A phenylalanine flanked by two glycines sits in a loop of the target, a DUF1905 domain-containing protein from Micrococcales, and several side chains of this 86-residue minibinder gather around it. Every structure and effect described here is computed, not measured.

Target sequence: MDQTFEFTAVLWPWRARNQMWTFVTVPDDISDEVEALQSEKRRGFGAVKVRVTVGGTVWDTSMFPSKEHSAYILPIKAAVRKAEGMALDDAVAVSMKLIAV

Starting binder: NIKGINMTKKEEYKTLDEETKELLKMIEEFRKLKKEKPGSKELDDLRSEIEDTYLEIFIVANLYLSEPKVDIMDKIKKIINKVFNQ

Predicted starting complex, target first:
């Protein structure tokens, strides 16, 4: 997979069990295109591995299908937020590539 | 539409149990690998896989299944933190 997906999305928090995680929601059109490219995802709950670039930071992570959002949700870890000076509710420019597995 | 969570409740619990067992195996593997090859790329890769697997399980347990009294996630997080920081 060498296709790059680019989008801007708002950073939002999710809190559960005294933990806080932050995500961006992958836009509907990109989420649908990614879903269509998945022939079969058997591991876990349908996570898709991606290489993500935000600003000067590049990392590999999984994004997760969300029925609630009808889209994939992409975690943005605290280390990335700190490195890029992000705050909750900021618009984040994201570039991502699917990682072949 | 996203199809990744179109599972019955029974299938979700079974998958959650399987992924939790795999996570615990990865944590034990991390303990051994840290001792044998500290600072290696393999150790960094395993750390990332543990974090990704934990988050997947955490999402299912707390967002999809709404299991507010499942204490095992807190226990697993404490174990992960201890193993990562020792």
């Amino acid at each position: 997979m060498d296709q790059t997906f680019e989008f801007t999305a708002v950073l939002w928090p999710w809190r559960a069990r005294n933990q806080m995680w932050t995500f961006v929601t992958v836009p509907d059109d990109i989420s649908d295109e990614v879903e269509a490219l998945q022939s079969e995802k058997r591991r876990g709950f349908g996570a898709v591995k991606v290489r993500v670039t935000v600003g000067g930071t590049v990392w590999d992570t999984s994004m997760f299908p969300s029925k609630e959002h009808s889209a994939y949700i992409l975690p943005i870890k605290a280390a990335v937020r700190k490195a890029e000076g992000m705050a909750l509710d900021d618009a984040v420019a994201v570039s991502m590539k699917l990682i072949a597995v | 539409n996203i199809k990744g969570i179109n599972m019955t409740k029974k299938e979700e619990y079974k998958t959650l149990d399987e992924e939790t067992k795999e996570l615990l195996k990865m944590i034990e593997e991390f303990r051994k690998l840290k001792k044998e090859k500290p600072g290696s790329k393999e150790l960094d890769d395993l750390r990332s896989e543990i974090e990704d697997t934990y988050l997947e399980i955490f999402i299912v347990a707390n967002l999809y299944l709404s299991e507010p009294k499942v204490d095992i996630m807190d226990k697993i997080k404490k174990i992960i933190n201890k193993v990562f920081n020792q």

That phenylalanine is target F45. Nearby, the target's strands present an aromatic surface of W14, W21, F23 and F64, with basic residues such as R17, K49 and K77 around it. The binder lays helix 2 across this surface, while helix 1 meets the F45 loop and helix 3 reaches R17. Each design is compared with the reference, meaning the best design so far.

## Design 1: Y54L

The Y54L variant is predicted to be strongly detrimental. In the reference, Y54 on helix 2 hydrogen bonds to target Q19 and rests against both Q19 and W21. Leucine has neither the ring nor the hydroxyl, which may explain the loss, though the variant gives no reliable pose to inspect. Y54 stays.

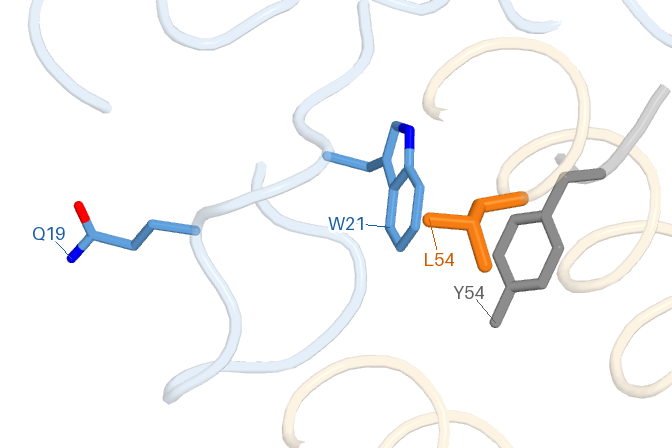
Y54L beside target Q19 and W21, with the old side chain gray, the new one orange and target residues blue. Only one of the repeated predictions is pictured each time, with dashes for its possible hydrogen bonds; a bond that most other predictions lack is treated as absent in the text.

## Design 2: Y64I

The Y64I change is neutral for predicted binding. Y64, late in helix 2, hydrogen bonds to the backbone of target P65, whereas isoleucine only grazes that residue. The bond appears dispensable, although contacts also shift elsewhere and could mask a cost. The reference is unchanged.

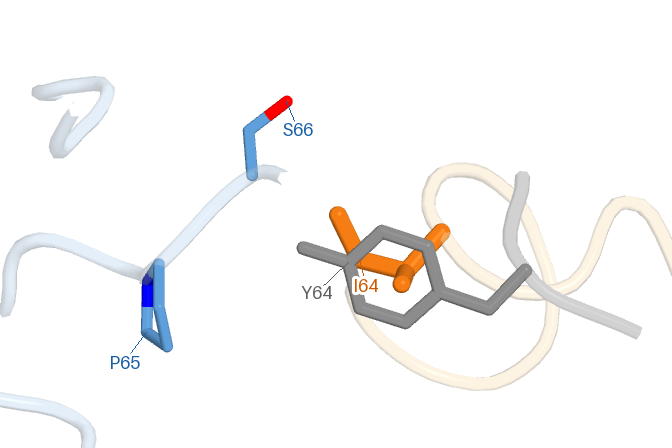
Y64I with target P65 and S66.

## Design 3: I59Y

Consider I59Y: predicted affinity rises sharply over the reference. I59 on helix 2 sits against target W14, F23 and F64. Tyrosine keeps W14 and F64, gives up F23, and reaches I73 and S66, hydrogen bonding to the serine. The site seems to suit a longer aromatic side chain with a polar tip. Binder E12 also gains a salt bridge to target K67. I59Y is carried forward.

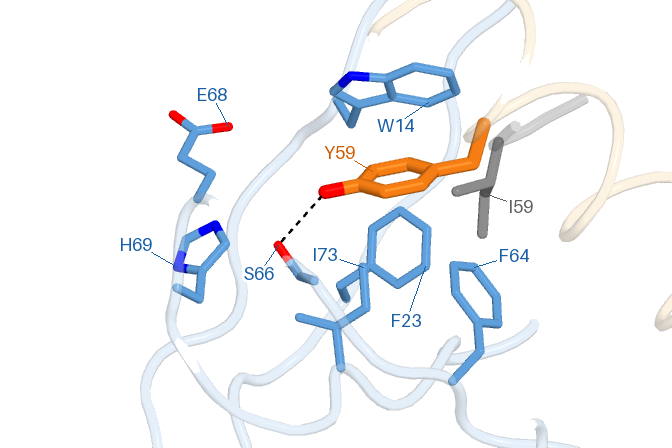
I59Y among target W14, F23, F64, S66 and I73.

## Design 4: I5D, Y54S, V70D

The variant combining I5D, Y54S and V70D comes out far worse in the prediction. In the reference, binder loop residue I5 lies on target S66, K67 and S70, Y54 meets target Q19 and W21, and V70 on helix 3 touches target R17. The variant cannot be placed with confidence. Losing Y54 is a plausible cause given design 1, but either aspartate could contribute. None is kept.

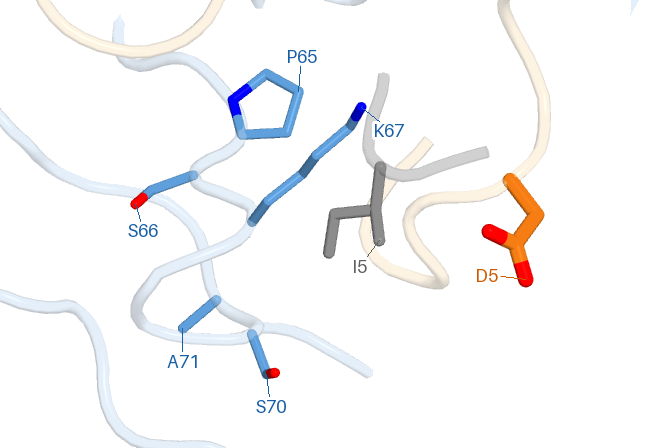
I5D laid onto the earlier design's pose, near target S66, K67 and S70.

## Design 5: Y64R

The Y64R change makes little difference to modelled binding. In the current reference, Y64 leans on target K67 and hydrogen bonds to its backbone, while arginine finds no stable partner. Once again this tyrosine's contacts look expendable. The change is not adopted here.

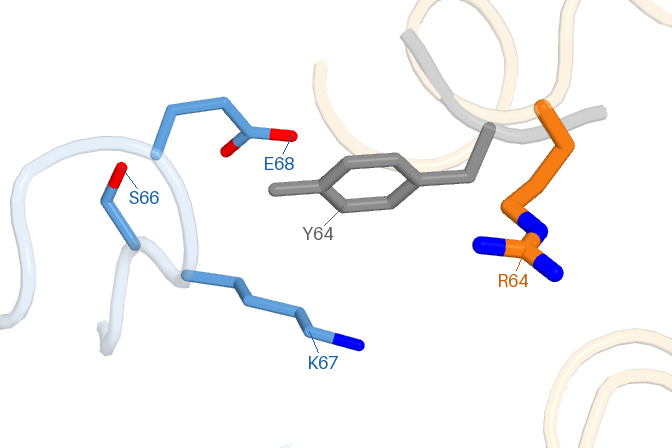
Y64R near target S66, K67 and E68.

## Design 6: E56Y, Y59V, Y64Q

Take E56Y, Y59V and Y64Q together, all on helix 2: expected affinity falls steeply. Y56 still lies against target F45 and F64 and adds A47, but lacks the glutamate's hydrogen bond to the F45 backbone. V59 retains only target W14, and Q64 moves from target K67 to F45. Shrinking position 59 is a likely contributor in light of design 3, though it is not isolated. All three are dropped.

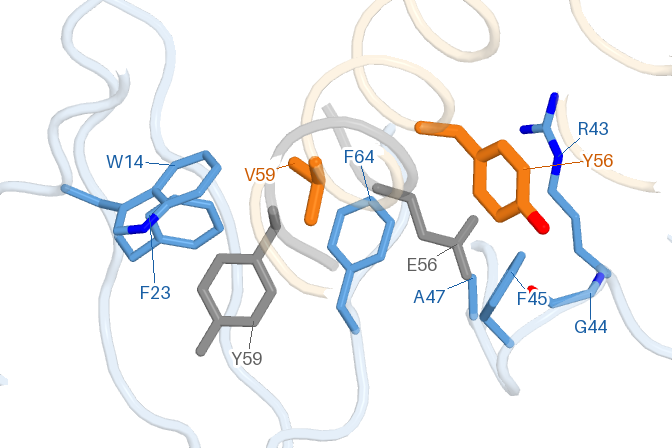
Y59V and E56Y with target W14, F23, F45, A47 and F64.

## Design 7: I5Y

The computed verdict on I5Y is that it is inconsequential. Isoleucine in the binder's N-terminal loop touches target S66, K67 and S70, and tyrosine settles on P65 instead. The loop may be adaptable enough to exchange one surface contact for another. I5 remains.

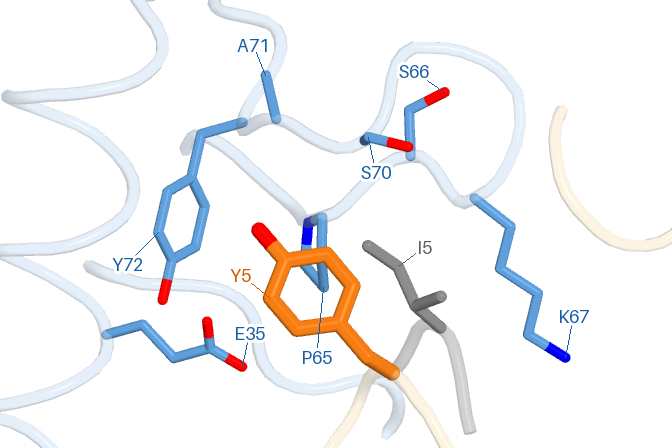
I5Y beside target P65, S66, K67 and S70.

## Design 8: L63K

The L63K change helps predicted binding. L63 on helix 2 only brushes target W14 and E68, while lysine lies against W14 and forms a salt bridge with E68. Both parts of lysine are probably useful: its methylene chain can cover an aromatic ring while its amine reaches the acid. This becomes the reference.

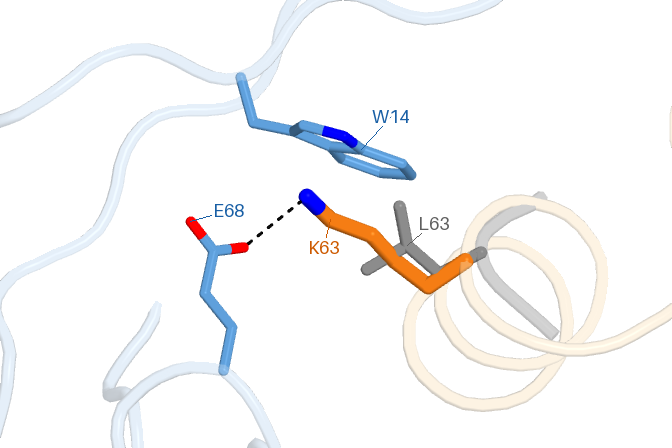
L63K with target W14 and E68.

## Design 9: E12L

With E12L, predicted affinity is neither raised nor lowered. This helix 1 position gives up a salt bridge to target K67 for nonpolar contact with target F45, which binder E19 now touches too. The trade looks roughly even, and the reference stands.

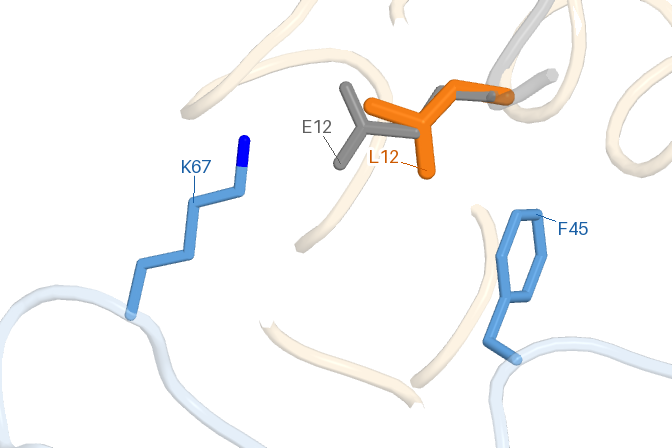
E12L with target F45 and K67.

## Design 10: F58Q

The F58Q variant is computed to be detrimental. F58 on helix 2 spans target W14, A16, R17 and Q19, and glutamine holds only W14. Binder Y54 also loses its packing against target Q19, as does binder K63 against W14. The cost may come from the smaller footprint, these neighbouring shifts, or both. F58 is retained.

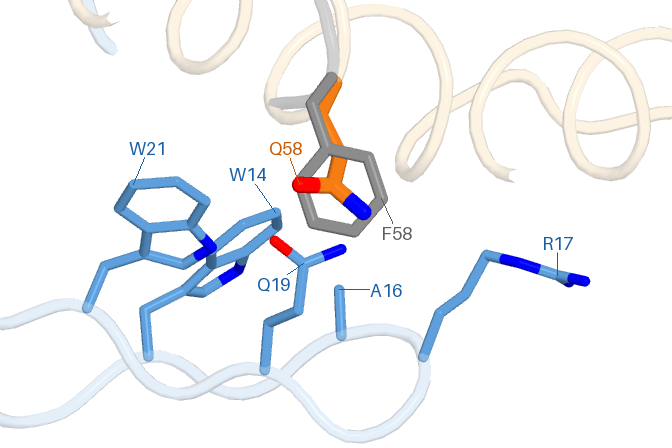
F58Q among target W14, A16, R17, Q19 and W21.

## Design 11: E12L, L16F, Y64R

Together, E12L, L16F and Y64R improve modelled binding. L12 again exchanges the salt bridge to target K67 for contact with F45. F16 on helix 1 only skims F45, as leucine did. R64 loses the backbone hydrogen bond and lies against target K67, an ordinarily unfavorable meeting of positive charges. Elsewhere, binder E19 gains contact with target F45, binder E49 pairs with target K49, and binder E56 bonds to the backbone of target A47.

E12L and Y64R are each neutral alone, the latter on an earlier reference, and L16F has no separate test. No single change can take the credit, and the local contacts do not clearly explain the gain. All three are carried forward.

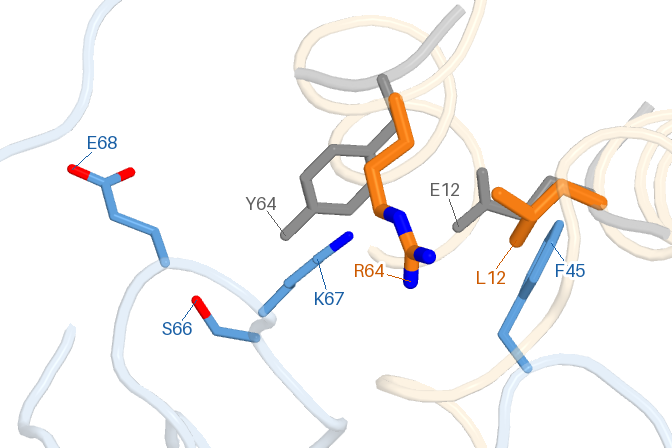
Y64R and E12L with target F45, S66, K67 and E68.

## Design 12: E22D

Consider E22D: expected affinity stays level with the reference. Both acids make only glancing contact from helix 1 with target R43, so shortening the side chain probably has little to disturb. E22 stays.

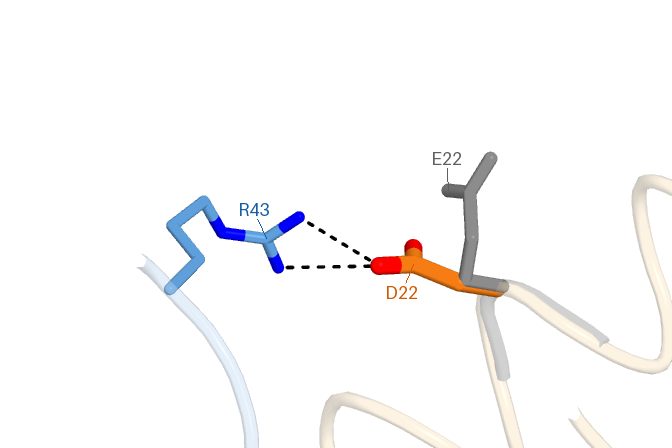
E22D near target R43.

## Design 13: K3W

The K3W variant has no appreciable predicted effect. K3, in the binder's N-terminal loop, touches target R42 and hydrogen bonds to its backbone. Tryptophan loses that bond but spreads over target R42, G44, F45 and G46, and the binder's backbone bond to target E35 survives. Wider coverage brings no evident advantage here, so K3 is kept.

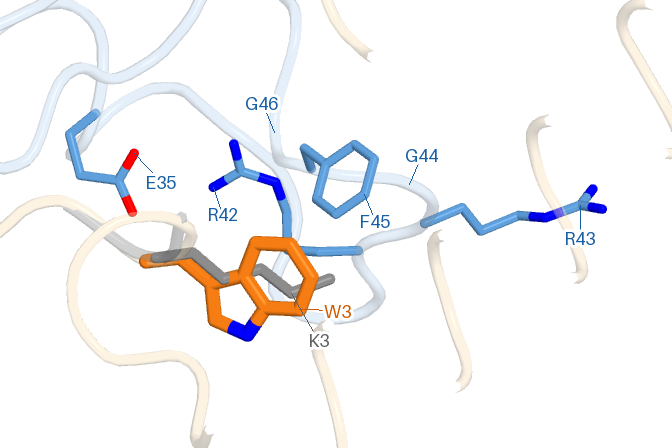
K3W with target E35 and the loop from R42 to G46.

## Design 14: E49K, D52K, L55Q

The E49K, D52K and L55Q changes on helix 2 badly hurt predicted binding. Binder E49 and D52 form salt bridges with target K49 and K77, respectively, and both bridges disappear. The new lysine at 49 has no lasting partner, while the one at 52 touches target D60 and T61 and bonds to the D60 backbone. Q55 keeps leucine's contacts with target W21, F64 and P75 but loses F23.

Positive charges facing a basic patch and an amide on a hydrophobic surface are both plausible penalties, and this design cannot separate them. None is adopted.

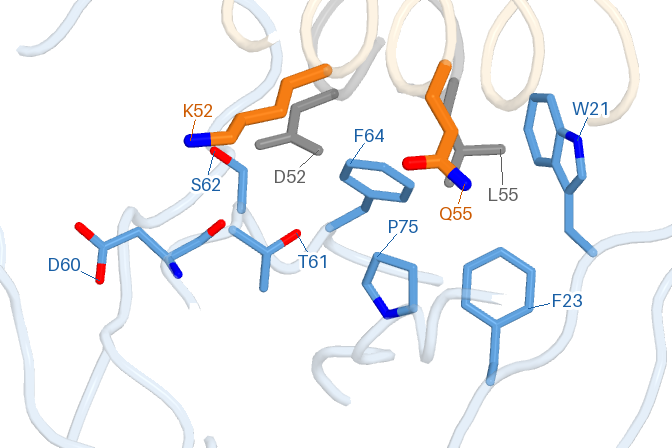
L55Q and D52K with target W21, F23, D60, T61, F64 and P75.

## Design 15: F58N

With F58N, computed affinity is about the same as the reference. Asparagine makes only faint contact with target W14, Q19 and W21 in place of the ring's broad coverage, so the loss with F58Q cannot simply mean that a ring is required. New contacts may compensate: binder L55 with target W14, binder I57 with target F45, and binder K77 with target Q19. The reference has also changed since design 10. F58 stays.

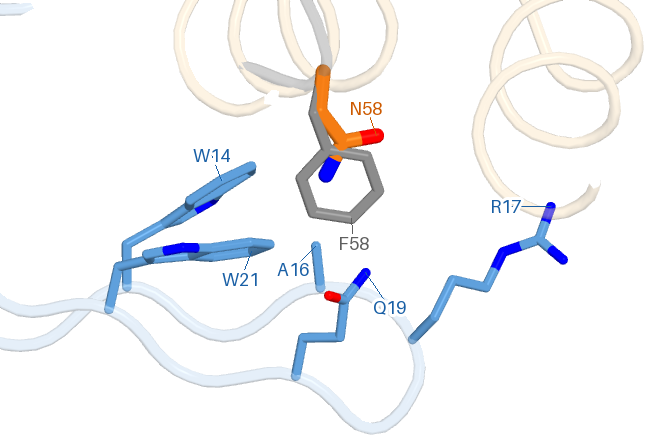
F58N among target W14, A16, R17, Q19 and W21.

## Design 16: K63H

The K63H variant is predicted to be neutral. Histidine loses lysine's salt bridge to target E68 but touches both E68 and W14, hydrogen bonding to the latter. Binder Y59 also gains a hydrogen bond to target E68. These polar contacts may stand in for the charge pair. K63 is retained.

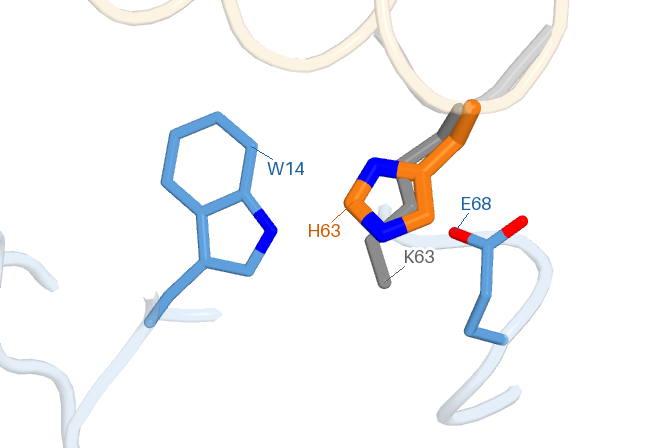
K63H beside target W14 and E68.

## What this target wants

The best design overall is design 11, which carries E12L, L16F, I59Y, L63K and Y64R. It is predicted to bind far better than the start, with a confidently modelled interface.

Final binder: NIKGINMTKKELYKTFDEETKELLKMIEEFRKLKKEKPGSKELDDLRSEIEDTYLEIFYVANKRLSEPKVDIMDKIKKIINKVFNQ

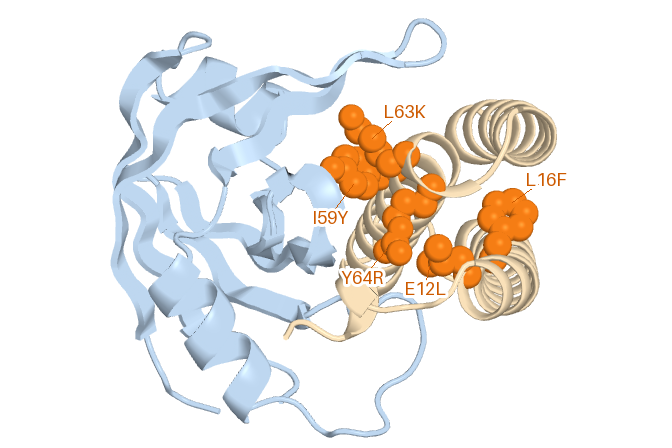
The whole final complex, with the target pale blue, the binder pale orange and side chains that differ from the start as orange spheres.

The predictions favor a helix that covers the target's aromatic strands with side chains able to both pack and hydrogen bond. The clearest cases are binder Y54, against target Q19 and W21, and binder Y59, which spans target W14, F64 and I73 and bonds to S66. Aliphatic alternatives fare far worse at both positions. At binder position 63, lysine or histidine suits the pairing of target W14 and E68. Phenylalanine is a sound choice at 58, where glutamine is unfavorable but asparagine is tolerated in the final background.

Around this core, the favored design surrounds target F45 with binder M7, L12, T15, E19, E56 and V60, and offers acids to target R17, R43, K49 and K77. Keeping binder 49 and 52 acidic and 55 hydrophobic is the safer choice, though that evidence comes from a combined change, as does the benefit of L12, F16 and R64. Binder positions 3, 5, 12, 22 and 64 tolerate the single changes tried. Above all, the predictions argue against shrinking either key tyrosine, or combining a polar residue at 55 with lysines facing the target's basic patch.